# Side-chain swaps in an antibody Fv against a DUF6894 protein

Our target was a DUF6894 domain-containing protein from Bradyrhizobium.

Target sequence: MQTFYFDRKDGVPIRDRIGKQFSSDAEAIEYSKTLAAHFRKEAPAEPDLAIVVVSESGREIHREPVHPAAIS

Starting Fv, with VH and VL each numbered sequentially: VH: QVQLVQSGAEVKKPGASVKVSCKASGYTPTLQPINWMRQAPGQGLEWMGWIFILDGDTTYADKFQGRVTFTLDTSISTAYMELSRLRSDDTAVYYCARPPEQFFYDGGAFDIWGQGTLVTVSS VL: DVVMTQSPLSLPVTLGQPASISCRSSQSLVDSYGRTYLHWYLQKPGQSPQLLIYLASNRASGVPDRFSGSGSGTDFTLKISRVEAEDVGVYYCMQNSGATGTFGQGTKLEIK

Computed backbone of the complex, before any changes:
């Protein structure tokens, strides 16, 4: 089990102070997709909004866009 | 408008358990925690822990670890706090509270509080 | 655990005069982005607590501008520029700079 942090970025970063434990990077990345889906539903807006997955060593391992770029 | 409505006052004997409910009226975002506090008569506020609505993940203050359990029933928008092996010094008003309904808010503060539930533990 | 120490614990004040409440933490409450996780609550007699100030200096919705918060790192102050009768109650500072929260002991404000 490792602790991962789910920072929020929309030009202005918001640090996840708490973190959440998962047994692998893949599980943490999957959780970020769940978070992004809930942000997408509950808080519409900016195309640059993303969930940034940070390992307990401080390394960014994934960035999940909340609003995937629209293809027109 | 969100309100948190708690269950009524309870009287318990030492060694028993108590389960306090906290029902949200109105829309409750799933990306917010429900926090639990208590306040013994004439004493200050004490943070007991929190439960994250999305997945039921919990954090408990060390003092309560092993005696307190937070649960959710999302079908009725209700959070629960159960405290076991009650002692007379567990006599307190118990509060639930949550942060503002703002999706970018991450200040950790709680501005929506339940009305409080008095739990009296006496022999 | 982060220890929060308030002073004074009792604060009698004359109506219309300023009041100041101090709160000190045993460690810095500032994160790497400069946010300070220190909040102030007021509990009026017989009521649930209400949020006054969040993130050290931001007034919550509906809070009069005679309330202000300031401070840095470990030392914080709540000020009331002109105390009114409705300000009576117990004031708490609270931190949650990590996974857990801690309240100060409370400061009881009374009109003398």
């Amino acid at each position: 089990m490792q602790t991962f942090y789910f920072d929020r970025k929309d030009g202005v970063p918001i640090r996840d102070r708490i973190g959440k434990q998962f047994s692998s990077d893949a599980e943490a990345i999957e959780y970020s997709k769940t978070l992004a889906a809930h942000f997408r539903k509950e808080a519409p807006a900016e195309p640059d909004l993303a969930i940034v997955v940070v390992s307990e060593s401080g390394r960014e391992i994934h960035r999940e866009p909340v609003h995937p770029a629209a293809i027109s | 408008q969100v309100q948190l409505v708690q269950s009524g006052a309870e009287v318990k004997k030492p060694g028993a358990s108590v389960k306090v409910s906290c029902k949200a009226s109105g829309y409750t975002p799933t990306l917010q925690p429900i926090n639990w506090m208590r306040q013994a008569p004439g004493q200050g506020l004490e943070w007991m822990g929190w439960i994250f609505i999305l997945d039921g993940d919990t954090t408990y203050a060390d003092k309560f670890q092993g005696r307190v359990t937070f649960t959710l029933d999302t079908s009725i928008s209700t959070a629960y706090m159960e405290l076991s092996r009650l002692r007379s010094d567990d006599t307190a008003v118990y509060y639930c509270a949550r942060p503002p309904e703002q999706f970018f808010y991450d200040g950790g503060a709680f501005d929506i509080w339940g009305q409080g539930t008095l739990v009296t533990v006496s022999s | 655990d982060v220890v929060m120490t308030q002073s004074p614990l009792s604060l009698p004040v004359t109506l219309g005069q300023p009041a100041s409440i101090s709160c000190r933490s045993s460690q810095s409450l500032v994160d790497s982005y400069g946010r300070t996780y220190l909040h102030w609550y007021l509990q009026k007699p017989g009521q649930s607590p209400q949020l006054l100030i969040y993130l050290a200096s931001n007034r919550a919705s509906g809070v009069p501008d005679r309330f202000s918060g300031s401070g840095s790192g470990t030392d914080f102050t709540l000020k009331i520029s002109r105390v009114e009768a409705e300000d009576v109650g117990v004031y708490y500072c609270m931190q949650n700079s990590g996974a857990t929260g801690t309240f100060g002991q409370g400061t009881k404000l009374e009109i003398k």

Every structure and binding outcome here was computed, not measured.

## VH P99->E and VH D106->E

In the model, VH P99->E with VH D106->E appeared to leave the Fv no better or worse at binding. Both positions lay in CDR-H3. VH E99 formed a salt bridge to target R17, where proline had made no stable contact. But VH D106 had paired with both target R8 and R17 and rested against I14, and the longer glutamate kept only the R8 bridge. Gains and losses may have cancelled, and the starting Fv remained the parent sequence.

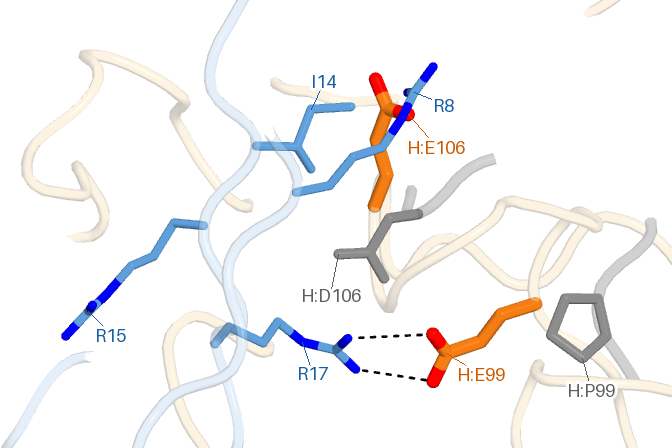
VH D106->E and VH P99->E near target R8, I14 and R17, with old side chains gray, new ones orange and target residues blue. The close-ups each come from a single predicted structure, whose polar contacts are dashed; a bond that most other predictions lack is treated as absent in the text.

## VH D106->G and VL R35->S

With VH D106->G and VL R35->S, recognition of the target was predicted to deteriorate. Glycine removed the acid that paired with target R8 and R17, while serine shortened a CDR-L1 side chain that had leaned on target I14. Either loss could have mattered, but the model could not place this Fv reliably. We kept the parent sequence.

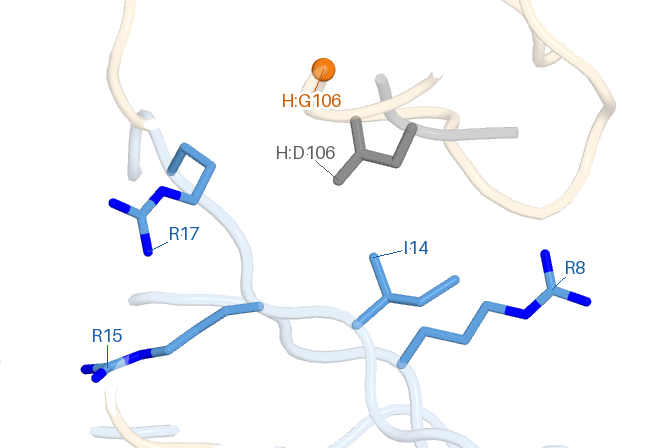
VH D106->G beside target R8, I14, R15 and R17.

## VH F104->E and VH D106->E

The computed effect of VH F104->E with VH D106->E was favorable for binding. In CDR-H3, VH F104 had lain against target D10, I14 and L49. Glutamate instead formed salt bridges with target R8 and R17, while VH E106 made no lasting contact. Nearby, VH Y105 gained packing against target I14. Perhaps position 104 presented an acid to the arginines better, though neither swap was tested alone. This design became the parent sequence.

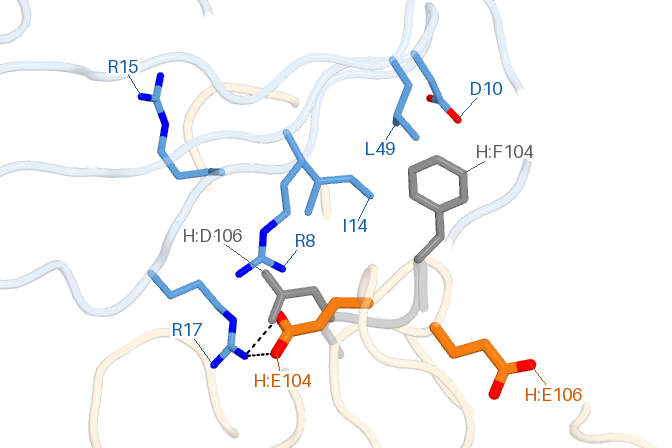
VH F104->E and VH D106->E among target R8, D10, I14, R17 and L49.

## VH E104->F and VH F110->L

Versus the parent sequence, VH E104->F with VH F110->L was predicted to bind worse. Restoring phenylalanine removed the carboxylate that bridged target R8 and R17. VH F110 had no regular target contact, so leucine there might have acted through the shape of CDR-H3. No trustworthy complex emerged to separate these ideas, and neither swap was kept.

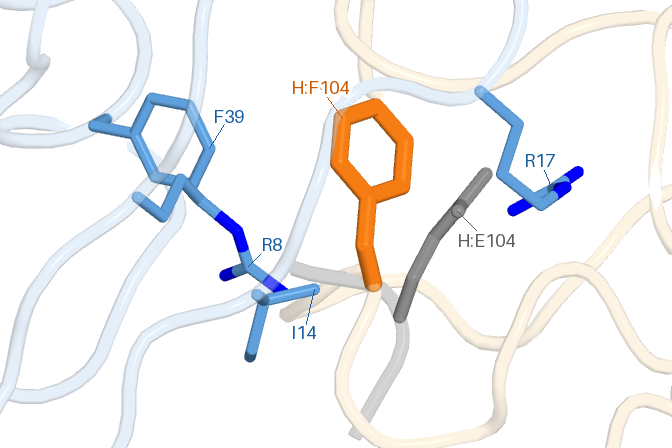
VH E104->F with target R8, I14, R17 and F39.

## VH Q102->L, VH E104->L, VH Y105->R and VH G107->R

For modelled binding, combining VH Q102->L, VH E104->L, VH Y105->R and VH G107->R was harmful. VH L102 gave up a hydrogen bond to target E42, and VH L104 traded its salt bridges for packing against target R8, F39 and I51. VH R105 left target D10 and I14 to pair with D16, but VH R107 put a positive charge close to target R17. The loop had probably become a poorer electrostatic match for the arginines. The parent sequence stood.

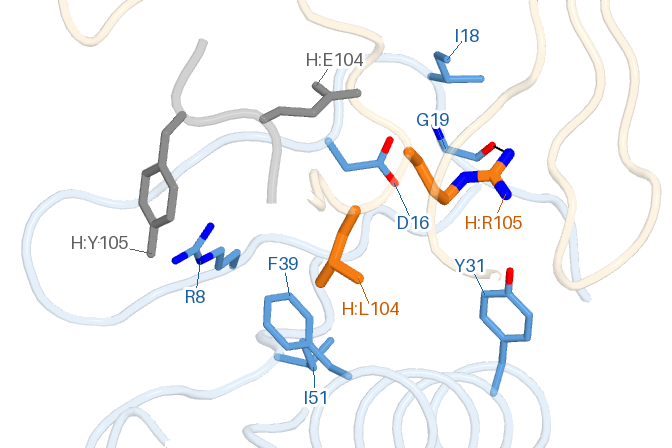
VH Y105->R and VH E104->L near target R8, D16, F39 and I51, with the old binder laid onto the new pose.

## VH F103->W and VL G98->T

For the VH F103->W and VL G98->T design, predicted affinity fell relative to the parent sequence. VH F103 had nestled against target R8, F39 and L49, and the backbone of VL G98, in CDR-L3, had hydrogen-bonded to target R17. A larger ring might have crowded the first site, or threonine strained the backbone at the second. The binding geometry was uncertain, and both swaps were dropped.

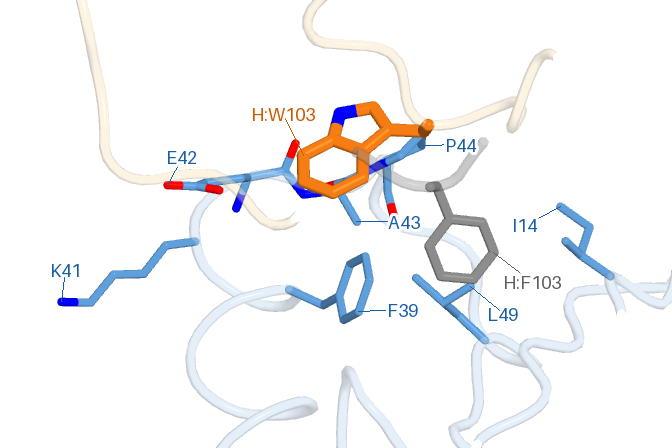
VH F103->W laid onto the parent's pose, near target I14, F39, A43 and L49.

## VH Q102->L and VL V30->L

In the model, VH Q102->L with VL V30->L seemed to leave binding about where it was. VH L102 lost glutamine's hydrogen bond to target E42 and its contact with F39, but lay against E42 and A43. VL position 30, in CDR-L1, made no consistent contact either way. So that hydrogen bond looked dispensable, and the earlier loss involving VH L102 probably came from its companion swaps. The parent sequence was unchanged.

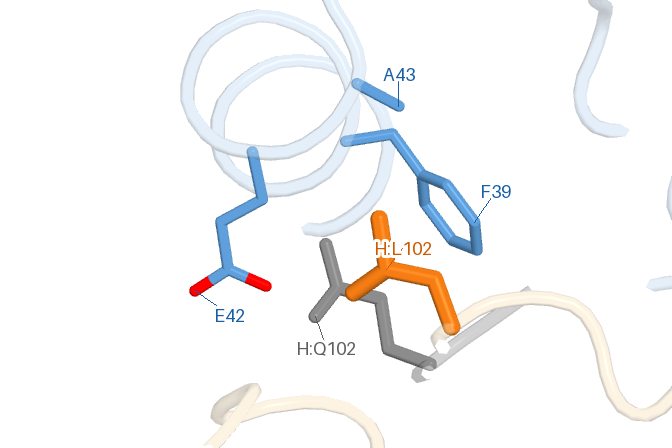
VH Q102->L beside target F39, E42 and A43.

## VH D57->R and VH Q102->W

Once VH D57->R and VH Q102->W were made, recognition was expected to worsen. VH D57, in CDR-H2, had formed a salt bridge with target K20, so arginine plausibly turned attraction into repulsion. Tryptophan also added bulk where glutamine had met target F39 and E42. Without a dependable structure, we could blame neither alone, and neither went forward.

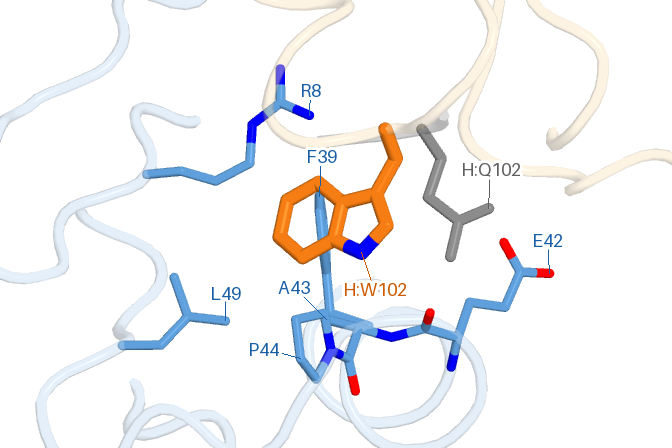
VH Q102->W near target R8, F39, E42 and L49.

## VH Q102->N and VL A99->Y

The predicted effect of VH Q102->N with VL A99->Y was strongly unfavorable. Asparagine shortened the side chain that had reached target E42. In CDR-L3, alanine's methyl group had sat against target I18, where a tyrosine ring may not have fitted. That remained an inference, since the model found no convincing arrangement. The parent sequence stayed.

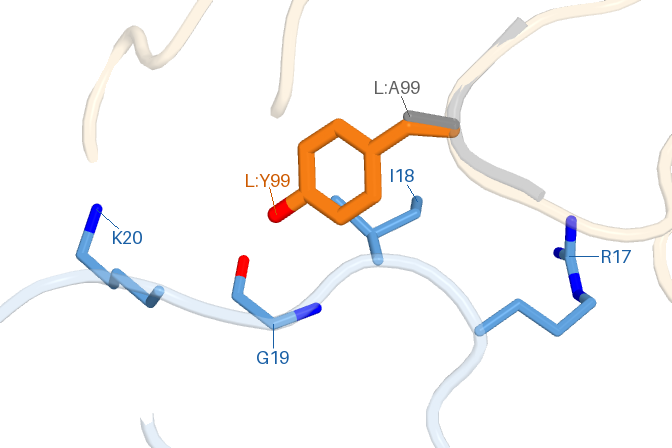
VL A99->Y laid onto the parent's pose, beside target R17, I18, G19 and K20.

## VH L31->P and VL A99->V

Compared with the parent sequence, VH L31->P with VL A99->V was computed to bind far worse. VH L31, in CDR-H1, had rested on H38 and F39 of the target helix. Proline offered less reach and constrained the backbone, while valine added a branched side chain where alanine had met target I18. Either could have disturbed a close fit, but the new contacts were unresolved. Both swaps were discarded.

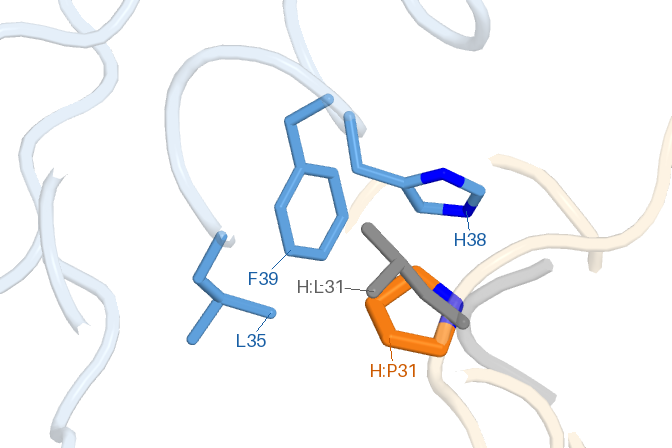
VH L31->P with target L35, H38 and F39.

## VL S97->W and VL A99->Y

For predicted binding, VL S97->W with VL A99->Y was very harmful. VL S97 had only grazed target R17, and VL A99 had met target I18. Large rings replaced both, and no reliable placement resulted. Every design that enlarged VL A99 had now fared far worse, suggesting little room there, although each had carried a second swap. We stayed with the parent sequence.

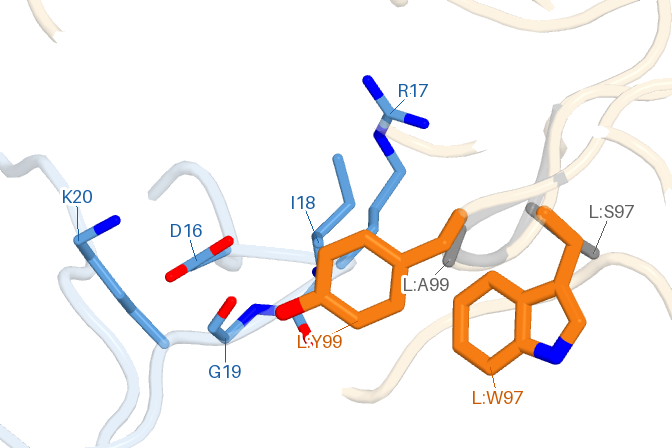
VL A99->Y and VL S97->W laid onto the parent's pose, along target D16 through K20.

## VH P33->L and VH E101->Y

For the VH P33->L and VH E101->Y design, modelled affinity rose sharply. In CDR-H1, leucine just brushed target R17 and I18, where proline had made no stable contact. VH position 101, in CDR-H3, had no steady partner before or after, and VH Q102 lost its packing against target E42. These contacts did not explain so large a gain; altered loop shape was one possibility. This design became the parent sequence.

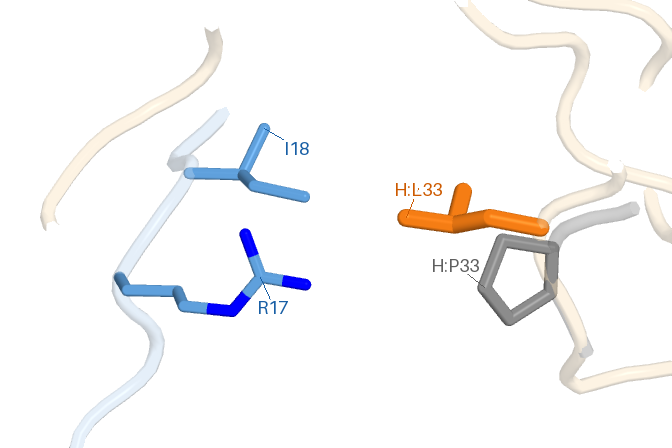
VH P33->L beside target R17 and I18.

## VH F103->N and VH G107->W

In the model, VH F103->N with VH G107->W appeared to leave the Fv worse at binding. Phenylalanine had met target F39 and A43, whereas the small, polar asparagine held no contact. VH W107, like the glycine before it, only skimmed target R17. Although VH E106 gained a bridge to target R8, both VH E104 and VL G98 lost their bonds to target R17. Those losses and the missing ring probably contributed. Neither swap was retained.

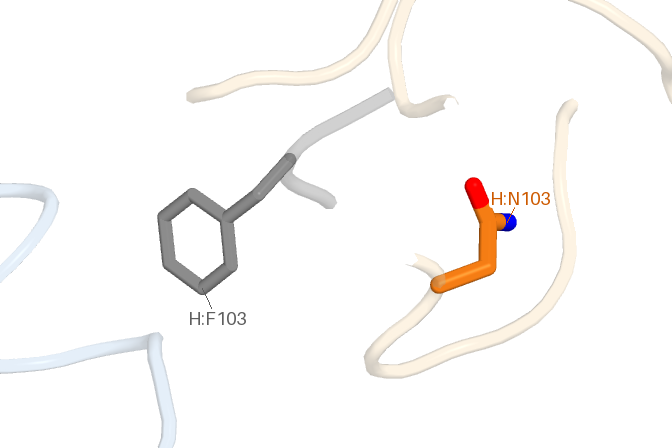
VH F103->N with the old binder laid onto the new pose and no target residue close enough to draw.

## VH P29->S, VH L54->F, VH P99->E and VH Q102->R

With VH P29->S, VH L54->F, VH P99->E and VH Q102->R, recognition was predicted to improve. At the helix, VH S29 in CDR-H1 turned a glancing contact with target E42 into a hydrogen bond, as VH T30 lost its bonds there. In CDR-H2, leucine had met only target H38, while the broader VH F54 covered target Y31, T34, L35 and H38.

At the target's loop, VH E99 made a salt bridge that proline could not, taking over target R17 from VH E104. VH R102 left glutamine's faint contacts with target E42 and A43 to pair with D16, lie against I18 and hydrogen-bond to the G19 backbone. No single swap could take the credit, and all four entered the parent sequence.

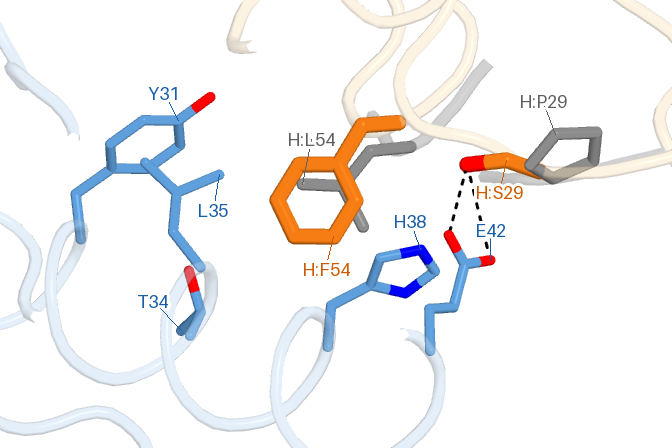
VH L54->F and VH P29->S with target Y31, T34, L35, H38 and E42.

## VH R102->Q and VL R35->Y

Against the parent sequence, VH R102->Q with VL R35->Y was expected to bind less well. Glutamine hydrogen-bonded to the backbone of target F6 but gave up arginine's contacts with target D16, I18 and G19. Next door, VH F103 lost its packing against target F6 and D16. VL Y35 preserved the hydrogen bond to the target P13 backbone, making the VH swap the likelier cause. The parent sequence held.

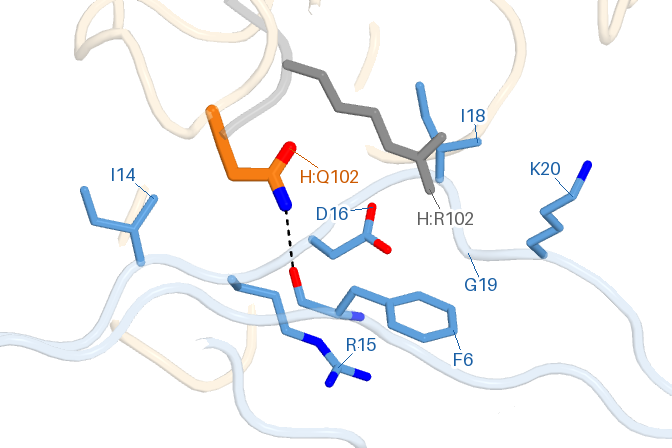
VH R102->Q near target F6, D16, I18 and G19.

## VH L33->I and VH F103->W

For computed binding, VH L33->I with VH F103->W was detrimental. VH L33 had by now settled against target I18, which isoleucine scarcely reached. VH F103 had sat among target F6, R8, D16, L35 and F39. Tryptophan added a hydrogen bond to the target F6 backbone but lost the packing against F6 and D16. Shape seemed to matter even between similar side chains, and we kept neither swap.

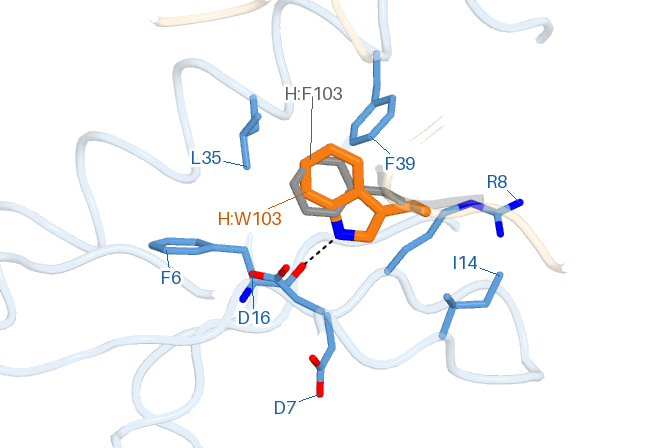
VH F103->W among target F6, R8, D16, L35 and F39.

## VH F54->D and VH F103->M

The modelled effect of VH F54->D with VH F103->M was highly unfavorable for binding. Aspartate reduced a broad contact across the target helix to a light touch on H38. Flexible methionine only grazed target R8 and F39, where the flat ring had also met F6, D16 and L35. Losing both aromatic surfaces probably explained the drop, and the parent sequence was retained.

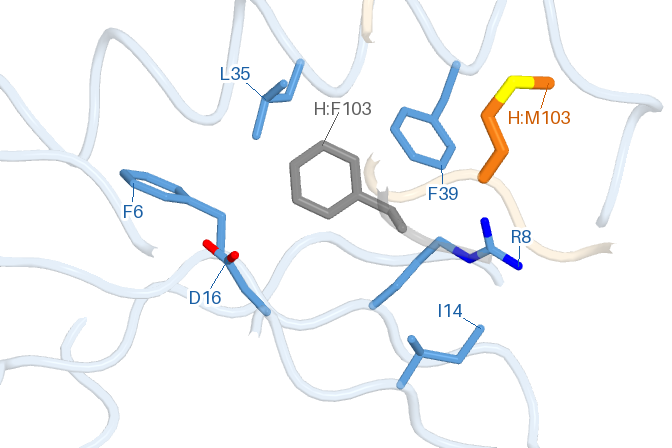
VH F103->M near target F6, R8, D16, L35 and F39.

## What the predictions favored

The best design carried VH P29->S, P33->L, L54->F, P99->E, E101->Y, Q102->R, F104->E and D106->E, with VL unchanged. It had a confidently modelled interface and was predicted to bind far better than the starting Fv.

Final sequence: VH: QVQLVQSGAEVKKPGASVKVSCKASGYTSTLQLINWMRQAPGQGLEWMGWIFIFDGDTTYADKFQGRVTFTLDTSISTAYMELSRLRSDDTAVYYCAREPYRFEYEGGAFDIWGQGTLVTVSS VL: DVVMTQSPLSLPVTLGQPASISCRSSQSLVDSYGRTYLHWYLQKPGQSPQLLIYLASNRASGVPDRFSGSGSGTDFTLKISRVEAEDVGVYYCMQNSGATGTFGQGTKLEIK

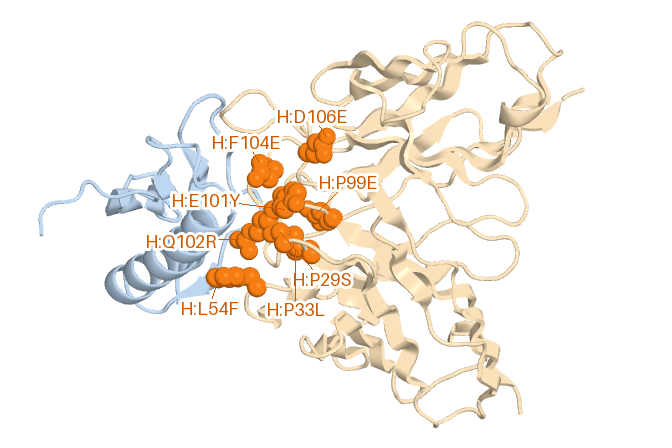
The whole final complex, with the target pale blue, the binder pale orange and side chains that differ from the start as orange spheres.

So what did this target want? The predictions favored matched charges: VH E104 for target R8, VH E99 for target R17, VH D55 and D57 for target K20, and VH R102 for target D16.

They also favored well-fitted nonpolar side chains, with VH F54 and L31 on the helix, VH F103 among target F6, L35 and F39, and VH L33 and W50 against target I18. Small hydroxyl groups at VH S29 and T30 bonded to target E42 and H38, while VL Y33, R35, Y37 and N96 lined the target loop from P13 to R17.

Because the swaps came in groups, the cautions were inferences. The predictions argued against stripping acids from the arginine patch, bringing positive charge near target R17 or K20, putting proline at VH position 31, replacing either VH F54 or F103, and enlarging the small residues at VL positions 97 to 99.